# A minibinder for a bacterial C4-type zinc ribbon domain-containing protein

The target is a C4-type zinc ribbon domain-containing protein from bacteria.

Target sequence: MIQPQTELLVALNHLELMIHEATDEAPKLKAMGFKIDGLEQLQKAQADLEKQLEPAILKQYHRLRQRNGRPVVPVINGNCCGCYIKIPTAQASDAQKNQTLATCGNCGRFLYWPSE

Starting binder sequence: QSVLLKIFKDVPNFKYDPNKSDDEFVEVLVKAVKKHEKEIKKYNPNVREALFTVTYVILSKHGHASLSKVRRITKKTLKKLQ

Folding the sequences together gives this model.
Amino acid sequence: MIQPQTELLVALNHLELMIHEATDEAPKLKAMGFKIDGLEQLQKAQADLEKQLEPAILKQYHRLRQRNGRPVVPVINGNCCGCYIKIPTAQASDAQKNQTLATCGNCGRFLYWPSE
Amino acid sequence: QSVLLKIFKDVPNFKYDPNKSDDEFVEVLVKAVKKHEKEIKKYNPNVREALFTVTYVILSKHGHASLSKVRRITKKTLKKLQ
């Protein structure tokens, strides 16, 4: 099971991408029936989600987003998908077994291990 | 990315009733997701996380996206997609 705050960070990252796509495609989406209130619904969901994140975690998320645009990344085949360094096996085991909040020791990005 | 927005646009104006079983909403969500099955499978291994986000956004329209409810609906939806 994914760590609860990390779960929210992944959702926030997806939601920001959805909003970015909707904003960039607003004239085309309007012509296809995606109304202005649909974008407002996405933005409201973002605000509500951010209220559920611990302030320190949200602050770190925004700092990372300003730096490189990928503040939360999966670990695939033992590697951070942000900076591609290998994540120590002990850290990976602890995060997955104990559902602890994990960050990459090299790049500082939040880490998650995708579910199957 | 774009598949999440497509699924969000494909869910009809379903009047979610928090006092009823989640099964009707799960069926609506499953139908929308299956319409984009090939794209959602390319989102693997992040499918659960993607479904969590879409479910959260839709339920937040009603002003009360409970995390326990979002997780429960996500789990039910994943099970029906397998």
């Amino acid at each position: 099971m994914i760590q609860p705050q990390t779960e929210l960070l992944v959702a926030l990252n997806h939601l920001e991408l959805m909003i970015h796509e909707a904003t960039d495609e607003a004239p085309k989406l309007k012509a296809m029936g995606f109304k202005i209130d649909g974008l407002e619904q996405l933005q409201k969901a973002q605000a509500d989600l951010e209220k559920q994140l611990e302030p320190a975690i949200l602050k770190q998320y925004h700092r990372l987003r300003q730096r490189n645009g990928r503040p939360v990344v999966p670990v695939i085949n033992g590697n951070c998908c942000g900076c591609y360094i290998k994540i120590p096996t002990a850290q990976a085991s602890d995060a997955q077994k104990n559902q602890t909040l994990a960050t990459c020791g090299n790049c500082g990005r939040f880490l998650y291990w995708p579910s199957e | 990315q774009s598949v999440l927005l497509k699924i969000f646009k494909d869910v009809p104006n379903f009047k979610y009733d928090p006092n009823k079983s989640d099964d009707e909403f799960v069926e609506v969500l499953v139908k929308a997701v299956k319409k984009h099955e090939k794209e959602i499978k390319k989102y693997n291994p992040n499918v659960r996380e993607a479904l969590f986000t879409v479910t959260y956004v839709i339920l937040s329209k009603h002003g009360h996206a409970s995390l326990s409810k979002v997780r429960r609906i996500t789990k039910k939806t994943l099970k029906k997609l397998q």

Nothing here was measured in an experiment; the structures and the effects on binding are all computational predictions.

## Step 1: V57A

V57A comes out about level in the prediction with the starting design, the first parent. In the binder's third helix, Val57 rests against the target's Leu15, Leu42 and Ala45 and makes a backbone hydrogen bond to its Gln41. Alanine only grazes the three nonpolar residues, while binder Gln1 gains a hydrogen bond to target Glu25. Valine's extra bulk seems dispensable, but with no clear gain the parent stays.

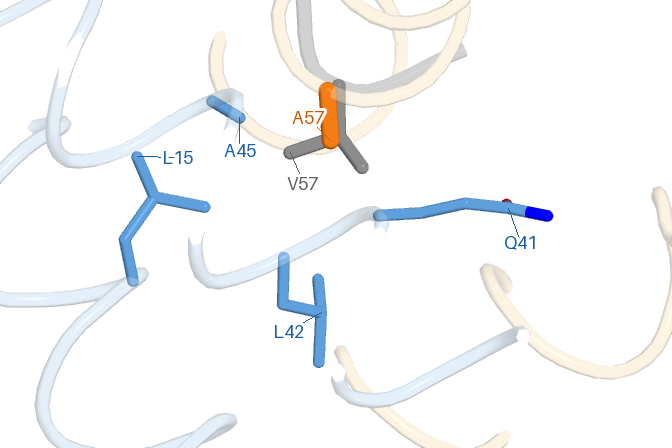
V57A beside target Leu15, Gln41, Leu42 and Ala45, with the old side chain gray, the new one orange and target residues blue. Dashes in these pictures mark polar contacts in a single prediction; the text counts only contacts that most of the models share.

## Step 2: V57N

With V57N, the design falls far behind the parent in the prediction. No reliable bound arrangement emerges, so there are no new contacts to read. Since the smaller alanine is tolerated, the likely problem is polarity: an amide facing the target's Leu15 and Leu42 would give up water without finding hydrogen-bond partners in those side chains.

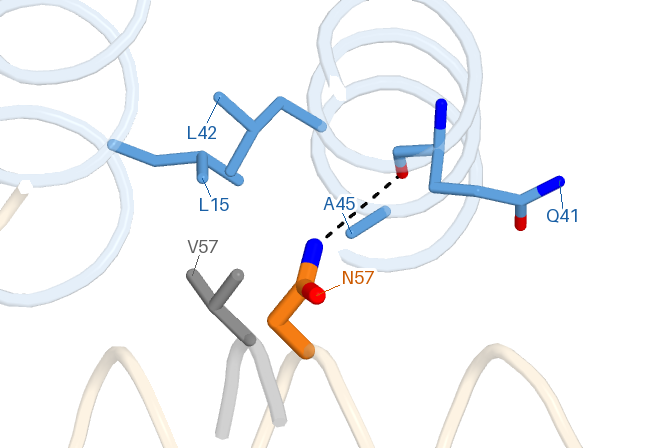
V57N with target Leu15, Gln41, Leu42 and Ala45.

## Step 3: Y56E/L67N

Y56E/L67N comes out far behind in the prediction. In the parent, Tyr56 lies against the target's Ala45 and Leu49 and hydrogen-bonds to Gln52 and the Leu49 backbone, while Leu67, in the binder's fourth helix, touches target Leu8. The variant cannot be placed with confidence. Both replacements put strongly polar groups where nonpolar surfaces met, a plausible cause, though their effects cannot be separated.

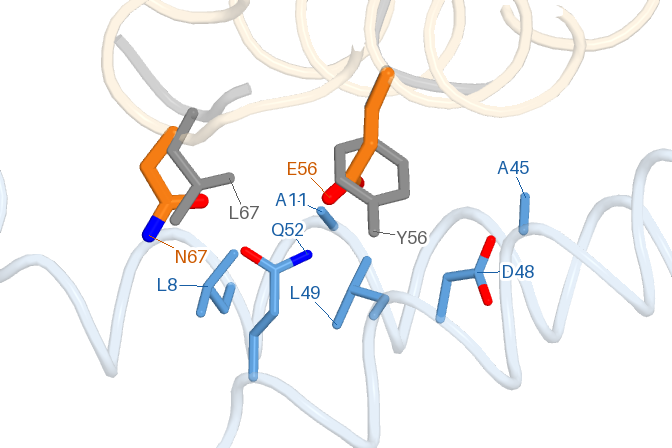
Y56E/L67N overlaid on the parent's pose, with target Leu8, Ala45, Leu49 and Gln52.

## Step 4: S2L/I58Y

The prediction puts S2L/I58Y far behind the parent. Near the binder's N terminus, Leu2 keeps the backbone hydrogen bond that serine made to target Glu21. In the third helix, Ile58 only brushed target Gln41, and Tyr58 finds no lasting partner. Binder Leu5 shifts from target Ala22 to Met18, and binder Tyr56 loses target Ala45. These small changes do not readily explain so large a drop.

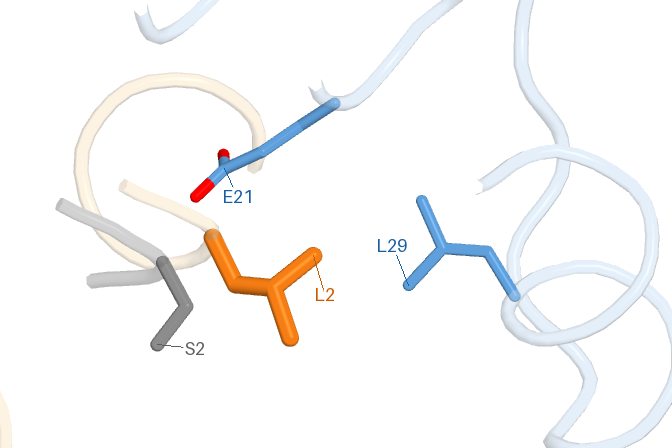
S2L with target Glu21 and Leu29.

## Step 5: L5S

L5S leaves the prediction about where it was, and the parent is retained. Leu5, in the binder's first helix, leans on the target's Glu21 and Ala22; serine instead hydrogen-bonds to Glu21. Binder Arg71 also picks up target Pro4, and binder Glu49 loses target Tyr112. The new polar contact may offset the lost packing.

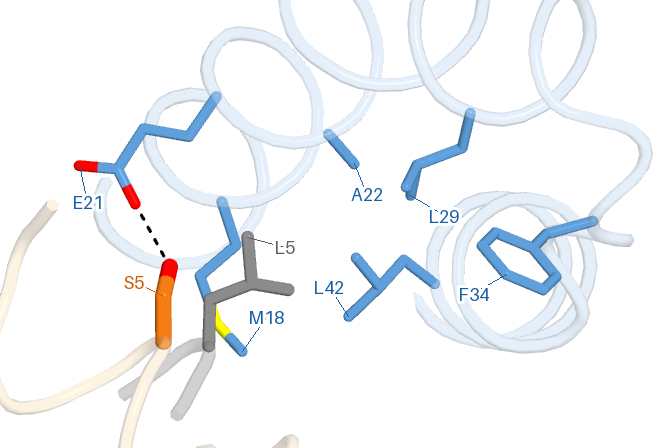
L5S among target Met18, Glu21, Ala22 and Phe34.

## Step 6: F8Y

F8Y comes out behind in the prediction. Phe8, in the binder's first helix, sits among the target's Met18, Gln41 and Leu42. Tyrosine keeps Met18 and Leu42 and trades packing against Gln41 for a hydrogen bond. Taking the hydroxyl out of water in this largely nonpolar spot may cost more than that bond returns.

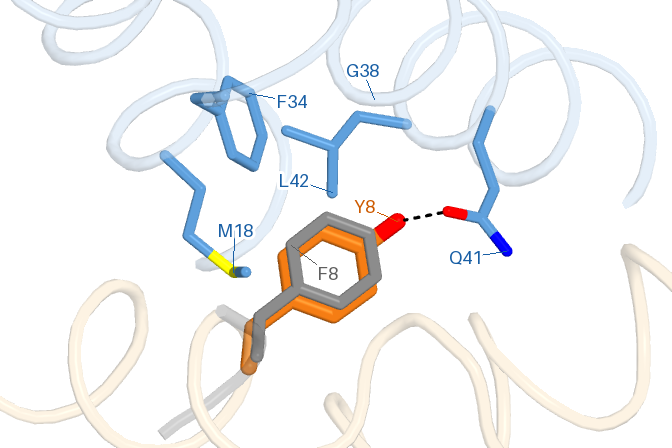
F8Y with target Met18, Gly38, Gln41 and Leu42.

## Step 7: Y56M/K61M

Together, Y56M/K61M land behind the parent in the prediction. The binder docks differently: its residue 56 leaves the target's Ala45, Leu49 and Gln52 for Val10, Ala11 and His14. Further along the third helix, Met61 touches target Gln41 and Leu42, where lysine touched only Gln41. The ring at 56 may help hold the original orientation, but either replacement could be responsible.

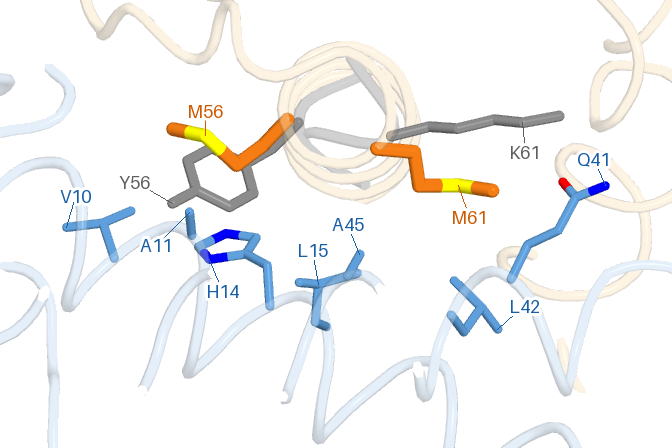
Y56M/K61M with the old binder overlaid on the new pose, near target Val10, Ala11, His14, Gln41 and Leu42.

## Step 8: F8I/P45F

In the prediction, F8I/P45F finishes behind the parent. Binder Ile8 scarcely reaches the target's Met18 and Leu42, which phenylalanine contacted well. In the loop before the binder's third helix, Pro45 rested on target Pro114, whereas Phe45 merely skims target His14. A few contacts appear elsewhere, including binder Gln1 with target Leu17, but they apparently do not repay the thinner packing at both replaced positions.

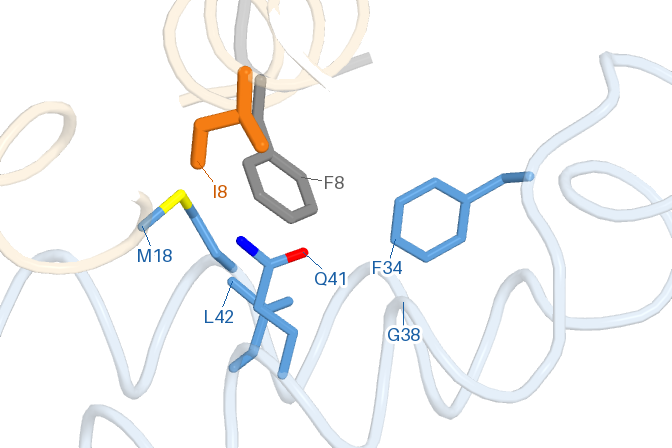
F8I with target Met18, Gly38, Gln41 and Leu42.

## Step 9: Y56F/V57A

Y56F/V57A comes out ahead in the prediction and becomes the parent. Binder Phe56 gives up tyrosine's hydrogen bonds but lies against a broader stretch of target helix: Ala45, Asp48, Leu49 and Gln52. Ala57 sheds valine's packing and keeps the backbone hydrogen bond to target Gln41. Target His14 now hydrogen-bonds to binder Glu49 instead of Thr53.

V57A alone made little difference, which points to Y56F or to the combination. Perhaps a ring without a hydroxyl settles more easily beside a smaller neighbor, but Y56F is not tested alone.

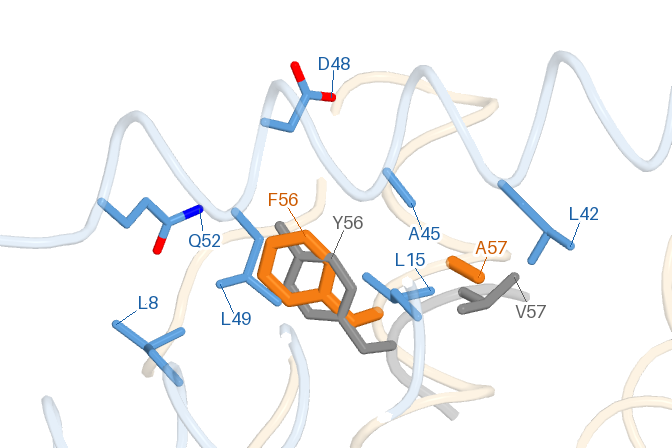
Y56F/V57A with target Leu15, Leu42, Ala45, Asp48, Leu49 and Gln52.

## Step 10: L5Y

Adding L5Y moves the design ahead in the prediction, so the parent now carries L5Y/Y56F/V57A. In the previous parent, Leu5 touched the target's Met18 and Glu21. Tyrosine keeps both, extends to Ala22 and hydrogen-bonds to Glu25. Elsewhere, the hydrogen bond to target His14 returns to binder Thr53, and binder Leu67 loses target Leu8.

Leucine offered packing and serine a hydrogen bond, with similar results. Tyrosine offers both, which probably suits a patch where nonpolar residues border acidic ones.

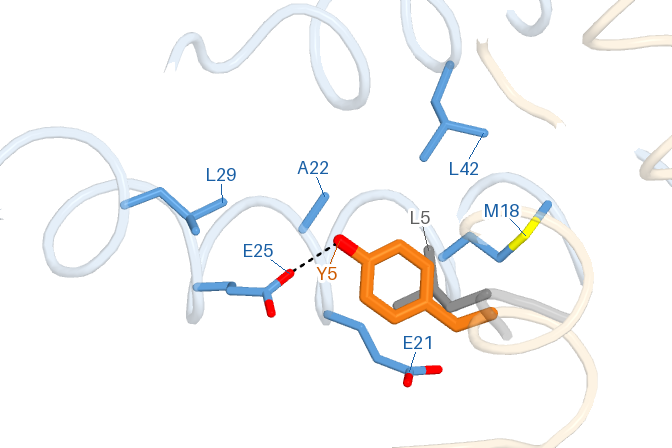
L5Y with target Met18, Glu21, Ala22 and Glu25.

## Step 11: Y5F/F52R

Y5F/F52R drops far behind the new parent in the prediction. Binder Phe5 preserves the ring's packing but cannot hydrogen-bond to target Glu25. In the third helix, Phe52 covered the target's Glu7, Leu8 and Ala11; arginine contacts only Glu7, forming a salt bridge. An ion pair seems a poor exchange for that nonpolar cover, especially as binder Arg48 already pairs with Glu7, though the missing hydroxyl may share the blame.

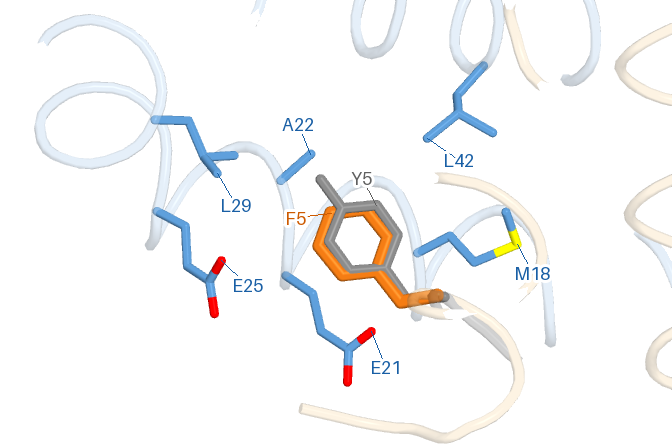
Y5F with target Met18, Glu21, Ala22 and Glu25.

## Step 12: Y5E/R48N

The prediction leaves Y5E/R48N far behind. Binder Glu5 loses tyrosine's contacts and brings a negative charge close to target Glu21, and the hydrogen bonds from binder Gln1 and Ser2 disappear. In the third helix, Asn48 forfeits arginine's salt bridge to target Glu7. Each replacement makes the binder less positive opposite an acidic patch, so both probably contribute.

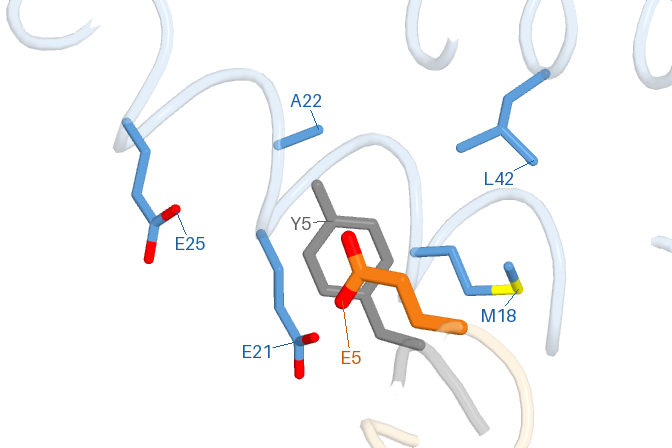
Y5E with target Met18, Glu21, Ala22 and Glu25.

## Step 13: F8W/K9L

F8W/K9L roughly ties with the parent in the prediction and is not carried forward. Binder Trp8 keeps phenylalanine's contacts with the target's Met18, Gln41 and Leu42, though not Gly38. Next door, Leu9 loses lysine's salt bridge to target Glu25, against which binder Tyr5 now packs. A larger ring seems acceptable and the salt bridge dispensable, unless a gain from one replacement hides a loss from the other.

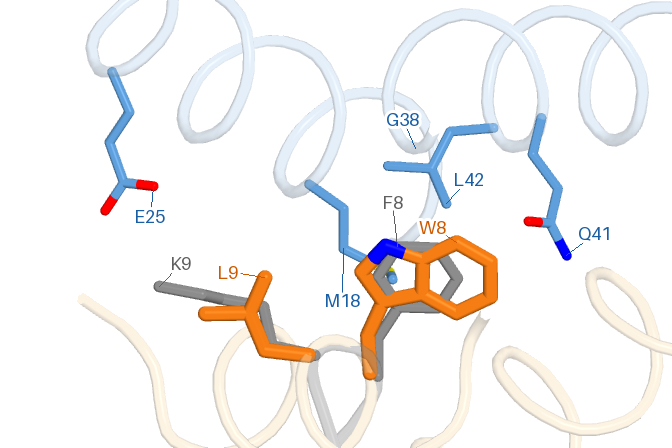
F8W/K9L with target Met18, Glu25, Gly38, Gln41 and Leu42.

## Step 14: S2D

With S2D, the design comes out behind in the prediction. Binder Ser2 hydrogen-bonds to target Glu21 through both backbone and side chain; aspartate keeps only the backbone bond and rests against the glutamate. The bonds from binder Gln1 to target Glu25 and binder Thr53 to target His14 also go. Repulsion between the carboxylates plausibly outweighs some new packing elsewhere.

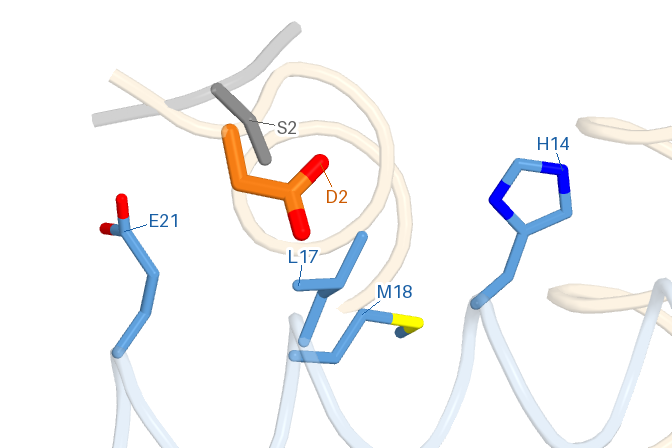
S2D with target His14, Leu17, Met18 and Glu21.

## Step 15: H62Y

H62Y makes no clear difference to the prediction, so the parent stands. Neither histidine nor tyrosine at this position in the binder's third helix holds a contact with the target. Binder Glu49 loses some packing and takes over the hydrogen bond to target His14 from Thr53, apparently with little net effect.

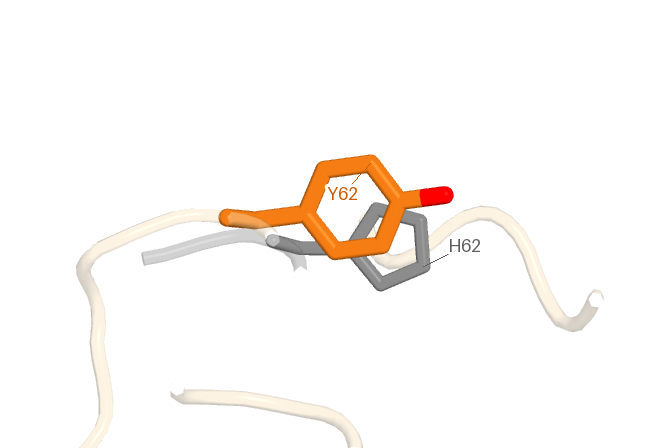
H62Y, with no target residue near enough to draw.

## Step 16: T55V

T55V runs about even with the parent in the prediction and is not kept. Position 55 is in the binder's third helix, but neither side chain engages the target steadily. Exchanging a hydroxyl for a methyl group preserves the branched shape, which probably explains why the interface is undisturbed.

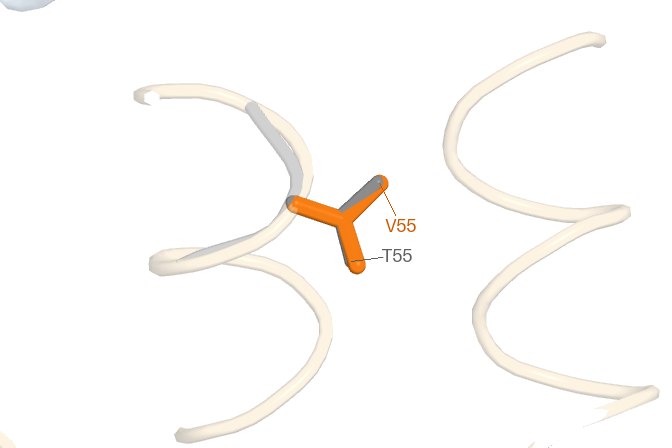
T55V, with no target residue within drawing range.

## The final design: L5Y/Y56F/V57A

The best design is the one from step 10. It comes out far ahead of the start in the prediction, and its interface is modelled with confidence.

Final binder sequence: QSVLYKIFKDVPNFKYDPNKSDDEFVEVLVKAVKKHEKEIKKYNPNVREALFTVTFAILSKHGHASLSKVRRITKKTLKKLQ

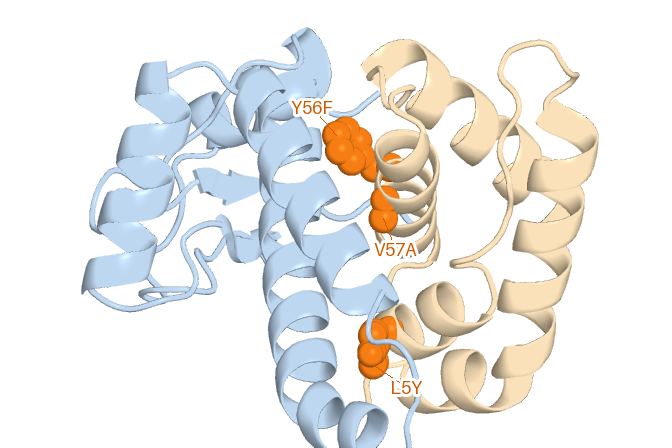
The final complex, with the target pale blue, the binder pale orange and the L5Y/Y56F/V57A side chains as orange spheres.

## What this target wants from a binder

The predictions favor aromatic side chains from the binder's first and third helices laid against the target's helices. On the first, Tyr5 covers target Met18, Glu21 and Ala22 while bonding to Glu25, and Phe8 sits between Met18 and Leu42, where tryptophan may also serve. On the third, Phe52 covers target Leu8 and Ala11, and Phe56, paired with a small Ala57, lies along Ala45 to Gln52. Binder Leu4, Glu49 and Thr53 gather around target His14.

Around this core, the favored design meets target glutamates with donors and positive charges: Ser2 at Glu21, and Arg48 and Arg71 at Glu7. Binder positions 55 and 62 tolerate the replacements tried.

Single replacements argue against aspartate at binder position 2, tyrosine at 8 and asparagine at 57. Paired ones suggest, less firmly, avoiding an acid at 5, the loss of Arg48, and nonaromatic residues at 8, 52 or 56. A new hydrogen bond or salt bridge is not enough by itself; the predictions favor one that comes on top of preserved packing.